User: The target is a STAS domain-containing protein from Streptomyces.

Target sequence: MDATEPIVLVVRGRLAMADTARLCEELTVQITTRGAADGTGAIGEAICDVGGLVRPDLVAVNTLARLHLTARRHGLRLRLRGADRELHLLLGLVGLSVLAEEARP

Starting nanobody binder, numbered sequentially along its chain: QVQLQESGGGLVQAGGSLRLTCALSERIPRFNALGWFRQPPGKEREFVASLRSANGDTHYTDSVKGRFTISRDNAENTLYLQMNSLKTEDTAVYYCAARAKITVNPREDFDYWGQGTQVTVSS

In silico complex, binder last:
Amino acid sequence: MDATEPIVLVVRGRLAMADTARLCEELTVQITTRGAADGTGAIGEAICDVGGLVRPDLVAVNTLARLHLTARRHGLRLRLRGADRELHLLLGLVGLSVLAEEARP
Amino acid sequence: QVQLQESGGGLVQAGGSLRLTCALSERIPRFNALGWFRQPPGKEREFVASLRSANGDTHYTDSVKGRFTISRDNAENTLYLQMNSLKTEDTAVYYCAARAKITVNPREDFDYWGQGTQVTVSS
């Protein structure tokens, strides 16, 4: 795998609270694994494809906020792909519009 | 190139045991999840077991719970499937699989696949 490829997360269906911790843990492991293999700690990005998310709610927003913070702690930028209008509005309500800006067409 | 190679299949009597091995060409922690699937004669490929790399969590299809164990050896870049108390309905081609993407569903989005190894359970 190329160390410059973004880390990809794919979210389908409805998110539960238990998914939040697991996704953040897996993101952390992928970040550290790529850094160890690379030896440079290169700054890059993670892409979270949310096009399959069903009825986004506050659990979904919390999960994305946690993923955002996890990526930032390790110097990565989280970008969303496929966010619908409802998710954009929810993100705006909680001050997370920055996540959606680069996912817009 | 990511390559996966299964071994350890064969003919075994019902009630017996068999251990499948999968050699990977990349380090196991580079994958988000590892898994085993099987294709019984005349049927579609079905999920058997998966293991999440981050925390070691395992997931099994109901028909193999308590009989099959998925495990790994990161130093040897190897995935295992220990199959105990085998039944004739376990007869299938078994496939090793790996996933690089992070997903919620432990059974979906496997990107890399082996060639398969035949397991035949006789009565």
């Amino acid at each position: 795998m190329d160390a410059t490829e973004p880390i990809v997360l794919v979210v389908r269906g409805r998110l539960a609270m238990a998914d939040t911790a697991r996704l953040c843990e897996e993101l952390t492991v992928q970040i550290t694994t790529r850094g160890a293999a690379d030896g440079t700690g290169a700054i890059g990005e993670a892409i979270c494809d949310v096009g399959g998310l069903v009825r986004p709610d506050l659990v979904a927003v919390n999960t994305l906020a946690r993923l955002h913070l996890t990526a930032r702690r390790h110097g990565l930028r989280l970008r969303l792909r496929g966010a619908d209008r409802e998710l954009h509005l929810l993100l705006g309500l909680v001050g997370l519009s920055v996540l959606a800006e680069e996912a817009r067409p | 190139q990511v390559q996966l190679q299964e071994s350890g299949g064969g003919l075994v009597q019902a009630g017996g045991s068999l251990r499948l091995t999968c050699a990977l060409s990349e380090r196991i922690p580079r994958f988000n999840a590892l898994g085993w699937f099987r294709q019984p004669p005349g049927k579609e490929r079905e999920f058997v077991a998966s293991l999440r790399s981050a925390n070691g969590d395992t997931h099994y299809t109901d028909s193999v719970k308590g009989r099959f164990t998925i495990s790994r050896d990161n130093a040897e870049n190897t995935l295992y499937l220990q199959m105990n108390s085998l039944k004739t309905e376990d007869t299938a081609v078994y496939y090793c699989a790996a996933r690089a993407k992070i997903t919620v569903n432990p059974r979906e989005d496997f990107d890399y696949w082996g060639q398969g190894t035949q397991v035949t359970v006789s009565s």

All structures and binding effects here are computed estimates that no experiment has tested.

The first candidate is K101E, in the binder's CDR3, where Lys101 rests against the target's Val8. True or false: K101E is predicted to weaken binding.

Advisor: True, predicted binding becomes far weaker, and the complex cannot be modelled reliably. Lysine's long hydrocarbon stem can cover a valine, whereas glutamate is shorter and reverses the charge. Either difference could be responsible. The starting sequence remains the working design.

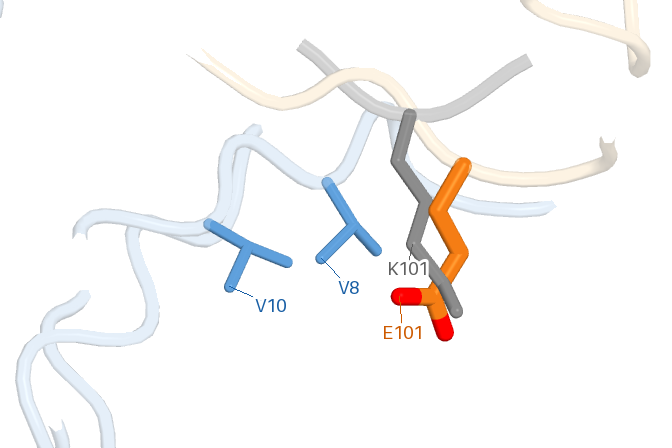
K101E near the target's Val8 and Val10, with the old side chain gray, the new one orange and target residues blue. The close-ups each come from a single predicted structure, whose polar contacts are dashed; the text follows the consensus of the predictions, so the two can differ.

User: The binder's Ile102, also in CDR3, forms backbone hydrogen bonds with the target's Val8 and Val10, and its side chain meets Leu9, Glu26, Leu27 and Gln30. Any predicted benefit from I102Y?

Advisor: None. It's a major predicted liability, with no trustworthy pose, so Ile102 stays. Isoleucine lies between a target strand and helix, and that space probably cannot accommodate a large ring with a polar tip.

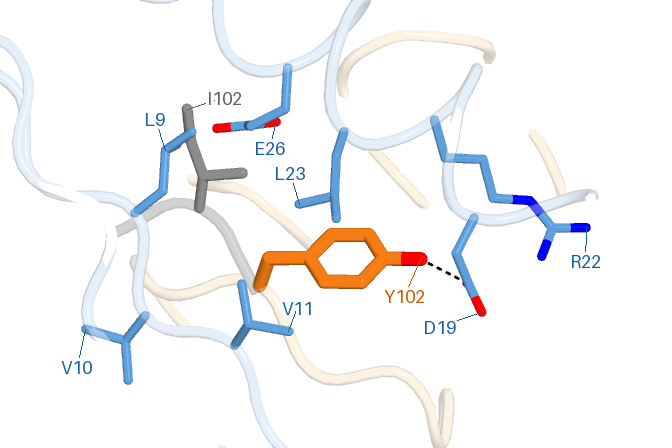
I102Y with the target's Leu9, Val10, Leu23 and Glu26.

User: In the binder's CDR2, Asn55 only grazes the target's Glu25. How would you describe the impact of N55G on binding?

Advisor: Negligible, by prediction. Gly55 makes no lasting contact, and the binder's Arg27 loses touch with the target's Ala37. Both contacts seem peripheral. The working design is unchanged.

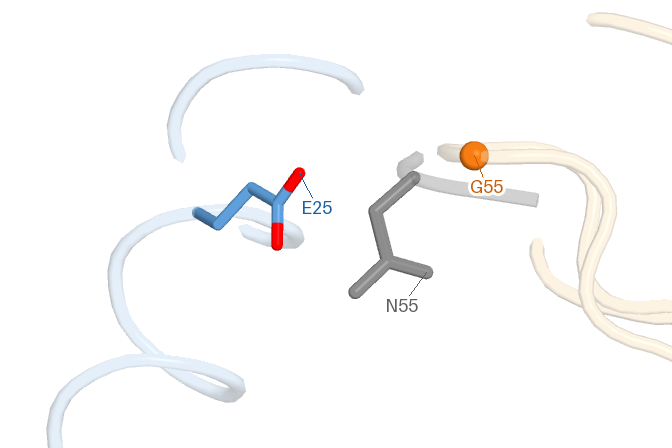
N55G beside the target's Glu25.

User: Back to the binder's Ile102, with its backbone bonded to the target's Val8 and Val10. Does I102P leave predicted affinity intact?

Advisor: No, predicted affinity drops steeply, and no dependable pose emerges. Proline lacks the backbone NH used in strand pairing and restricts the chain's shape. It probably spoils both the hydrogen bonding and the side-chain fit, so it is discarded.

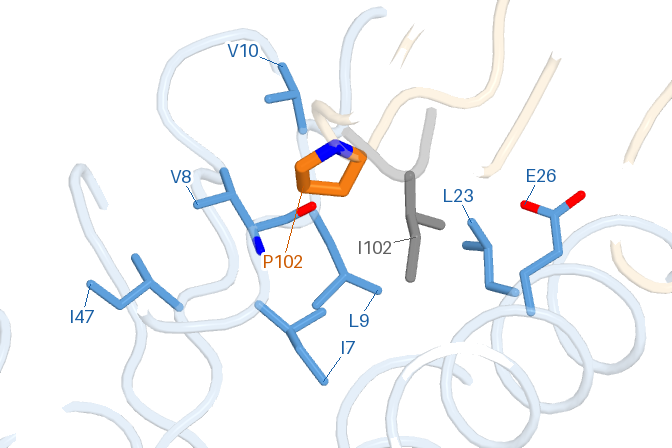
I102P laid onto the earlier design's pose, near the target's Val8, Leu9 and Val10.

User: The next candidate is I102R, replacing the side chain that touches the target's Leu9, Leu27 and Glu26. What is your best estimate: does it strengthen, weaken or preserve binding?

Advisor: It weakens binding greatly, by this estimate, and the binder's placement becomes uncertain. Although Glu26 offers an opposite charge, putting a long, charged side chain against leucines is likely too costly. Ile102 stays.

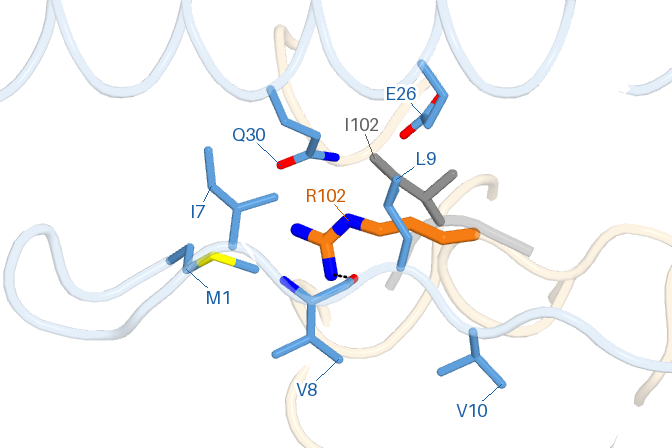
I102R with the target's Val8, Leu9, Glu26 and Gln30.

User: Now I102A together with V104I. The binder's Ile102 sits between the target's strand and helix, and its Val104 leans on the target's Asp19 and Leu23. Tag the predicted result: better, worse or tie.

Advisor: Worse, and without a reliable pose, so neither is kept. Alanine may leave the isoleucine's space underfilled, which would fit the other substitutions there in suggesting a need for a particular hydrophobic shape. The extra bulk at 104 could also contribute.

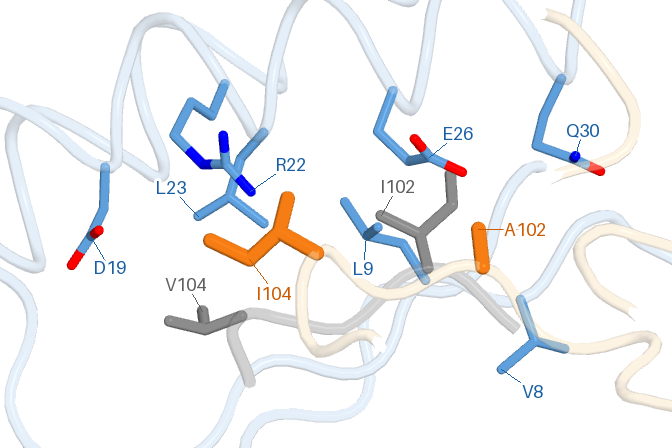
I102A and V104I near the target's Leu9, Asp19, Leu23 and Glu26.

User: Asp109 in the binder's CDR3 forms a salt bridge with the target's Arg12. True or false: D109L is predicted to make it a weaker binder.

Advisor: True, much weaker in the prediction, with no convincing pose. Leucine is of similar size but cannot pair with arginine's charge, which suggests this salt bridge is an anchor. The working design keeps Asp109.

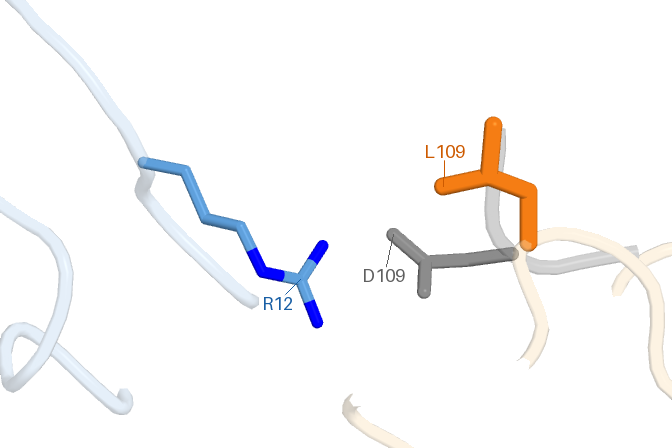
D109L laid onto the earlier design's pose, beside the target's Arg12.

User: The binder's Arg30, in CDR1, touches the target's Met1 and Thr33, and hydrogen bonds to Met1's backbone and, through its own backbone, to Gln30. Its Arg52, in CDR2, bridges to the target's Glu26 and lies against the like-charged Arg22. Any predicted benefit from R30Y with R52I?

Advisor: No benefit and no harm is predicted. Tyr30 keeps the bond to Gln30 and lies along Met1, Thr33 and Arg34, while Ile52 just brushes Glu26. The binder's Glu108 gains a salt bridge to Arg12, but its Asn32 loses a hydrogen bond to Glu26 and its Arg27 leaves Ala37. Gains and losses may cancel, and the pair is not adopted.

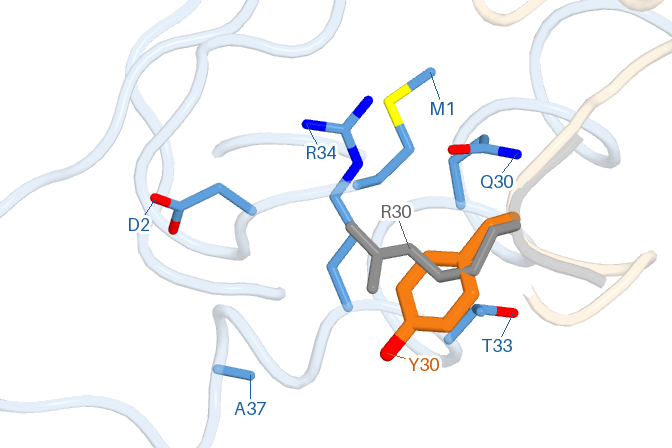
R30Y with the target's Met1, Gln30, Thr33 and Arg34.

User: The binder's own Glu26, in CDR1, skims the target's Met1, and its Glu108, in CDR3, skims the target's Arg12. How would you describe the impact of E26I with E108D?

Advisor: Positive, according to the prediction, and this becomes the working design. Both new residues touch the same partners just as lightly, so the contacts don't explain the gain. Isoleucine might suit a methionine neighbor better than glutamate does, but this candidate cannot separate the two mutations.

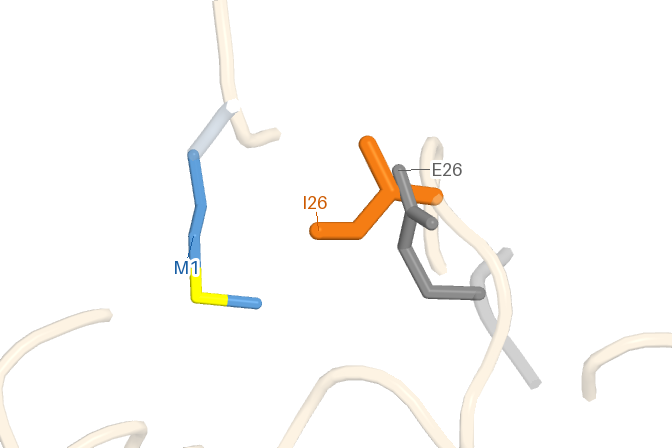
The binder's E26I mutation near the target's Met1.

User: Ser53 in the binder's CDR2 has no stable contact with the target. Does S53T leave predicted affinity intact?

Advisor: No, predicted affinity actually increases, and Thr53 joins the working design. It makes no stable contact either. Elsewhere, the binder's Arg30 now reaches the target's Ala3, while Asn32 loses its hydrogen bond to the target's Glu26 and Ile102 loses contact with Gln30. The effect looks indirect, perhaps because the added methyl group adjusts how the loops sit.

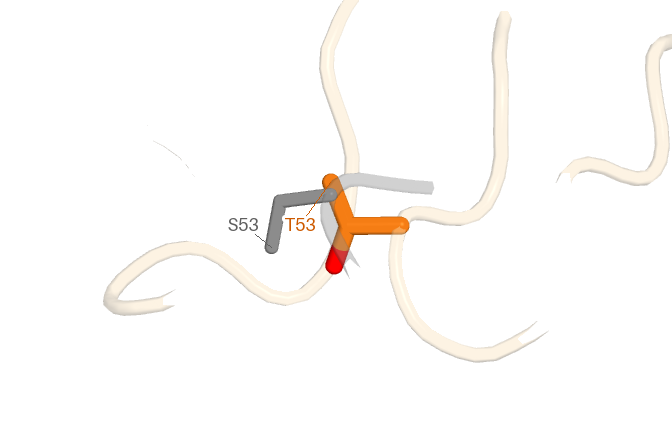
S53T, with no target residue close enough to be drawn.

User: The binder's Asp108 makes only glancing contact with the target's Arg12. By your best estimate, does D108E strengthen, weaken or preserve binding?

Advisor: It preserves binding, by this estimate. The longer glutamate forms a salt bridge with Arg12, yet brings no clear gain, possibly because Asp109 already pairs with that arginine. This hints that E26I mattered more in the earlier pair. Asp108 stays.

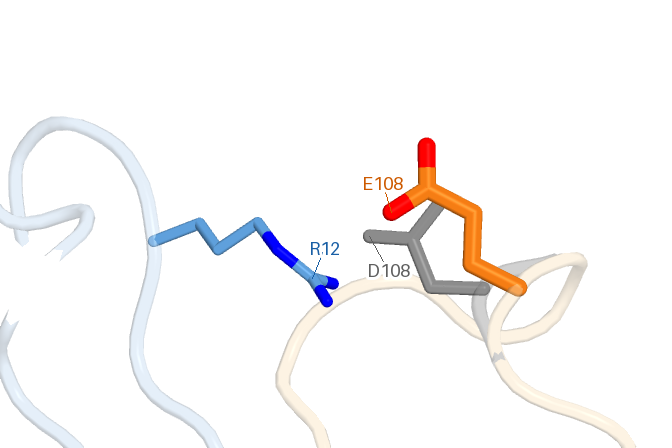
D108E beside the target's Arg12.

User: The next candidate combines T53S and T103V. The binder's Thr53 is clear of the target, and its Thr103, in CDR3, hydrogen bonds through its backbone to the target's Arg22. Is the prediction better, worse or a tie?

Advisor: Worse, so both threonines stay. Val103 keeps the backbone bond, and the binder's Arg52, Ala54 and Val104 add contacts with the target's Glu26, Glu25 and Val11, respectively, but Arg30 loses Ala3. Undoing the helpful S53T could account for the decline, so valine's own effect is unclear.

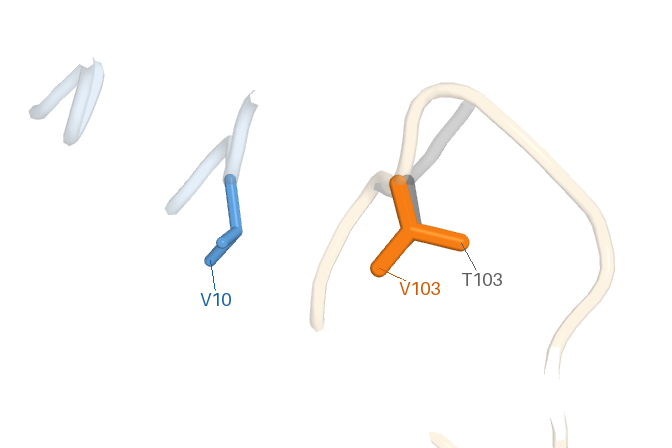
T103V near the target's Val10.

User: Phe31 in the binder's CDR1 lightly touches the target's Met1 and Gln30, and Thr103 has that backbone bond to Arg22. True or false: F31Q with T103L is predicted to weaken binding.

Advisor: True, predicted binding falls sharply, with no credible pose, and both are dropped. Phe31 may support the loops from within, and leucine lacks the branching next to the backbone that helps threonine favor an extended strand. Either mutation could be the cause.

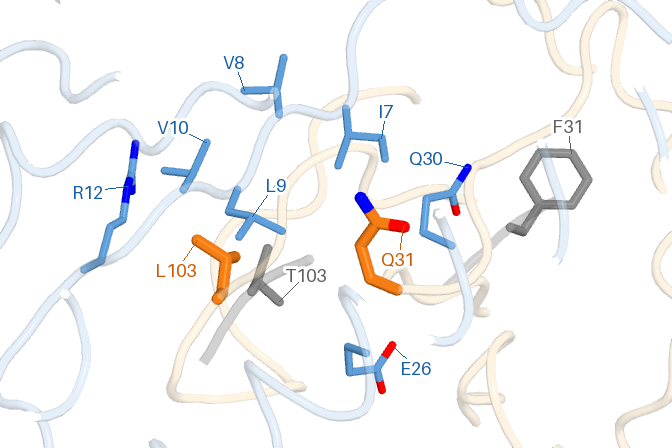
F31Q and T103L near the target's Val8, Val10, Glu26 and Gln30.

User: The binder's Arg52 still lies against the target's Arg22 and forms a salt bridge with the target's Glu26. Any predicted benefit from R52D?

Advisor: None. It's a severe predicted liability, and the pose becomes unreliable. Aspartate might seem a match for Arg22, but it probably puts a repelling charge near Glu26. That would also explain why neutral isoleucine was tolerated, albeit alongside R30Y. Arg52 stays.

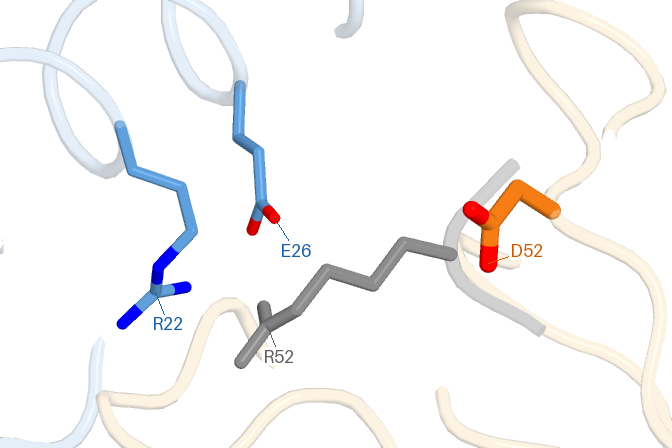
R52D with the target's Arg22 and Glu26.

User: How would you describe the impact of R52K, at that same position between the target's Arg22 and Glu26?

Advisor: Negative in the prediction, though less so than aspartate. Lys52 keeps the salt bridge and remains near Arg22's positive charge, but no longer rests against that residue. The binder's Arg30 also loses the target's Ala3. Arginine's flat end can stack on another arginine, so lysine may keep the repulsion without the compensating contact. It is not adopted.

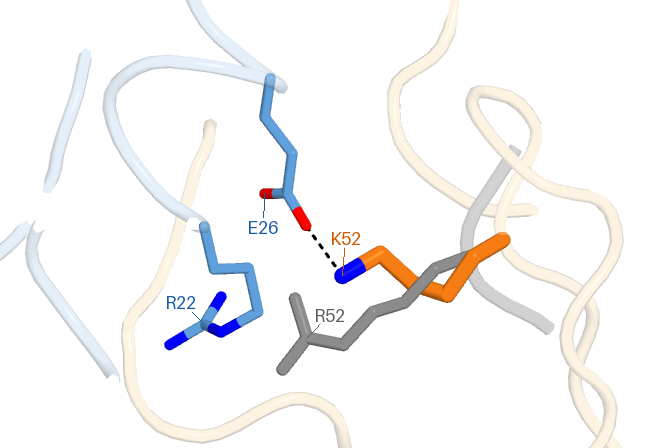
R52K with the target's Arg22 and Glu26.

User: Ala100 in the binder's CDR3 sits against the target's Met1. Does A100N leave predicted affinity intact?

Advisor: Yes, predicted affinity is essentially intact. Asn100 still touches Met1. The binder's Pro29 loses a backbone hydrogen bond to the target's Gln30, while its Arg30 moves away from the like-charged Arg34, and these may offset each other. The working design retains Ala100.

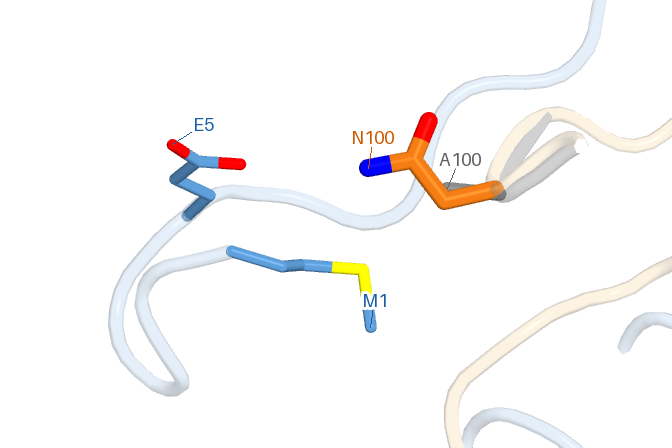
A100N near the target's Met1 and Glu5.

User: Ala33 in the binder's CDR1 makes no persistent target contact. Do you estimate that A33G strengthens, weakens or preserves binding?

Advisor: It strengthens binding, by this estimate, and Gly33 enters the working design. It has no persistent contact either, so the interface offers no direct explanation. Removing the methyl group may give neighboring loops room to settle.

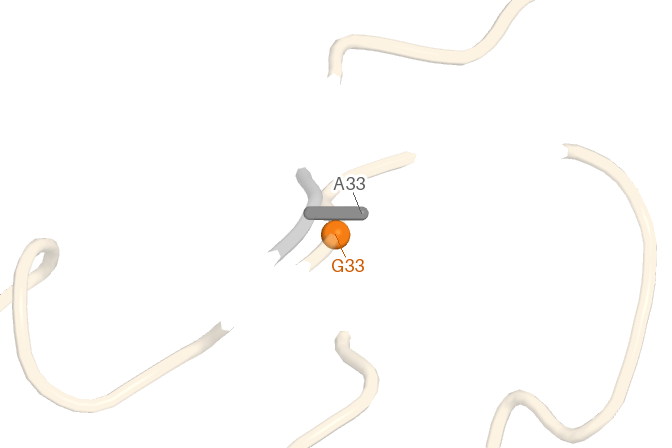
A33G, with no target residue near enough to be shown.

User: The binder's Asn55 is still in faint contact with the target's Glu25. Tag the prediction for N55R: better, worse or tie.

Advisor: Tie. Arg55 lies against Glu25 and forms a salt bridge, but an exposed charge pair may gain little over contact with water. Since glycine also tied, this position seems to matter little. Asn55 stays.

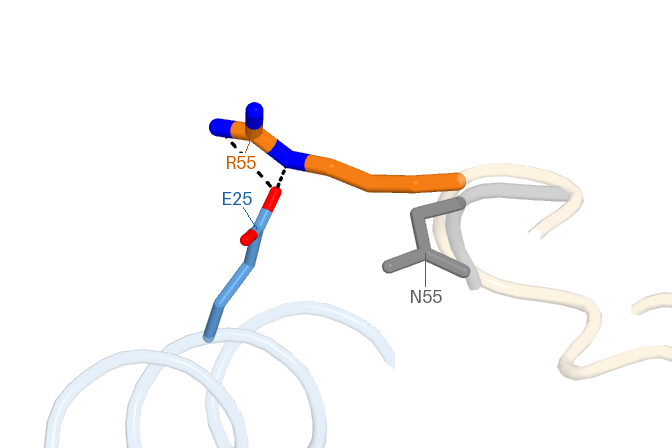
N55R beside the target's Glu25.

User: Which design is best overall, and what does this target want from a binder?

Advisor: The best carries E26I, A33G, S53T and E108D. It is predicted to bind far better than the start, with a confidently modelled interface.

Its sequence is: QVQLQESGGGLVQAGGSLRLTCALSIRIPRFNGLGWFRQPPGKEREFVASLRTANGDTHYTDSVKGRFTISRDNAENTLYLQMNSLKTEDTAVYYCAARAKITVNPRDDFDYWGQGTQVTVSS

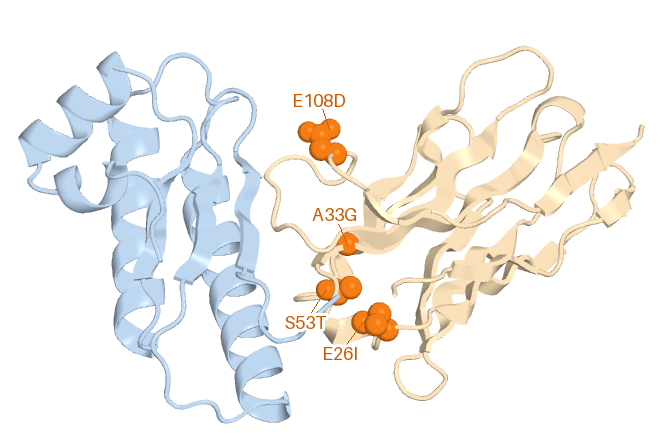
The final complex, with the target pale blue, the binder pale orange and side chains that differ from the start as orange spheres.

The predictions favor a CDR3 that pairs its backbone with the target's strand at Val8 and Val10. The binder's Ile102 is central, fitting a branched hydrophobic side chain against the target's Leu9, Glu26 and Leu27. Around it, they favor Lys101 over the target's Val8 and Val10 and an acidic Asp109 facing Arg12, with Val104 retained against Val11.

Along the target's helix, arginine is preferred to lysine or aspartate at binder position 52, where it meets both Arg22 and Glu26. The binder's Ala54 covers the target's Glu26 and Val29, while its Arg30, Phe31 and Ala100 gather around Met1.

The predictions argue against aromatic, charged or proline residues at 102, acids at 101 or 52, and a hydrophobic replacement for Asp109. Extra salt bridges from 55 or 108 bring no clear gain. The predicted improvements instead come from residues with little or no target contact, notably Thr53 and Gly33, which probably help position the loops that carry the interface.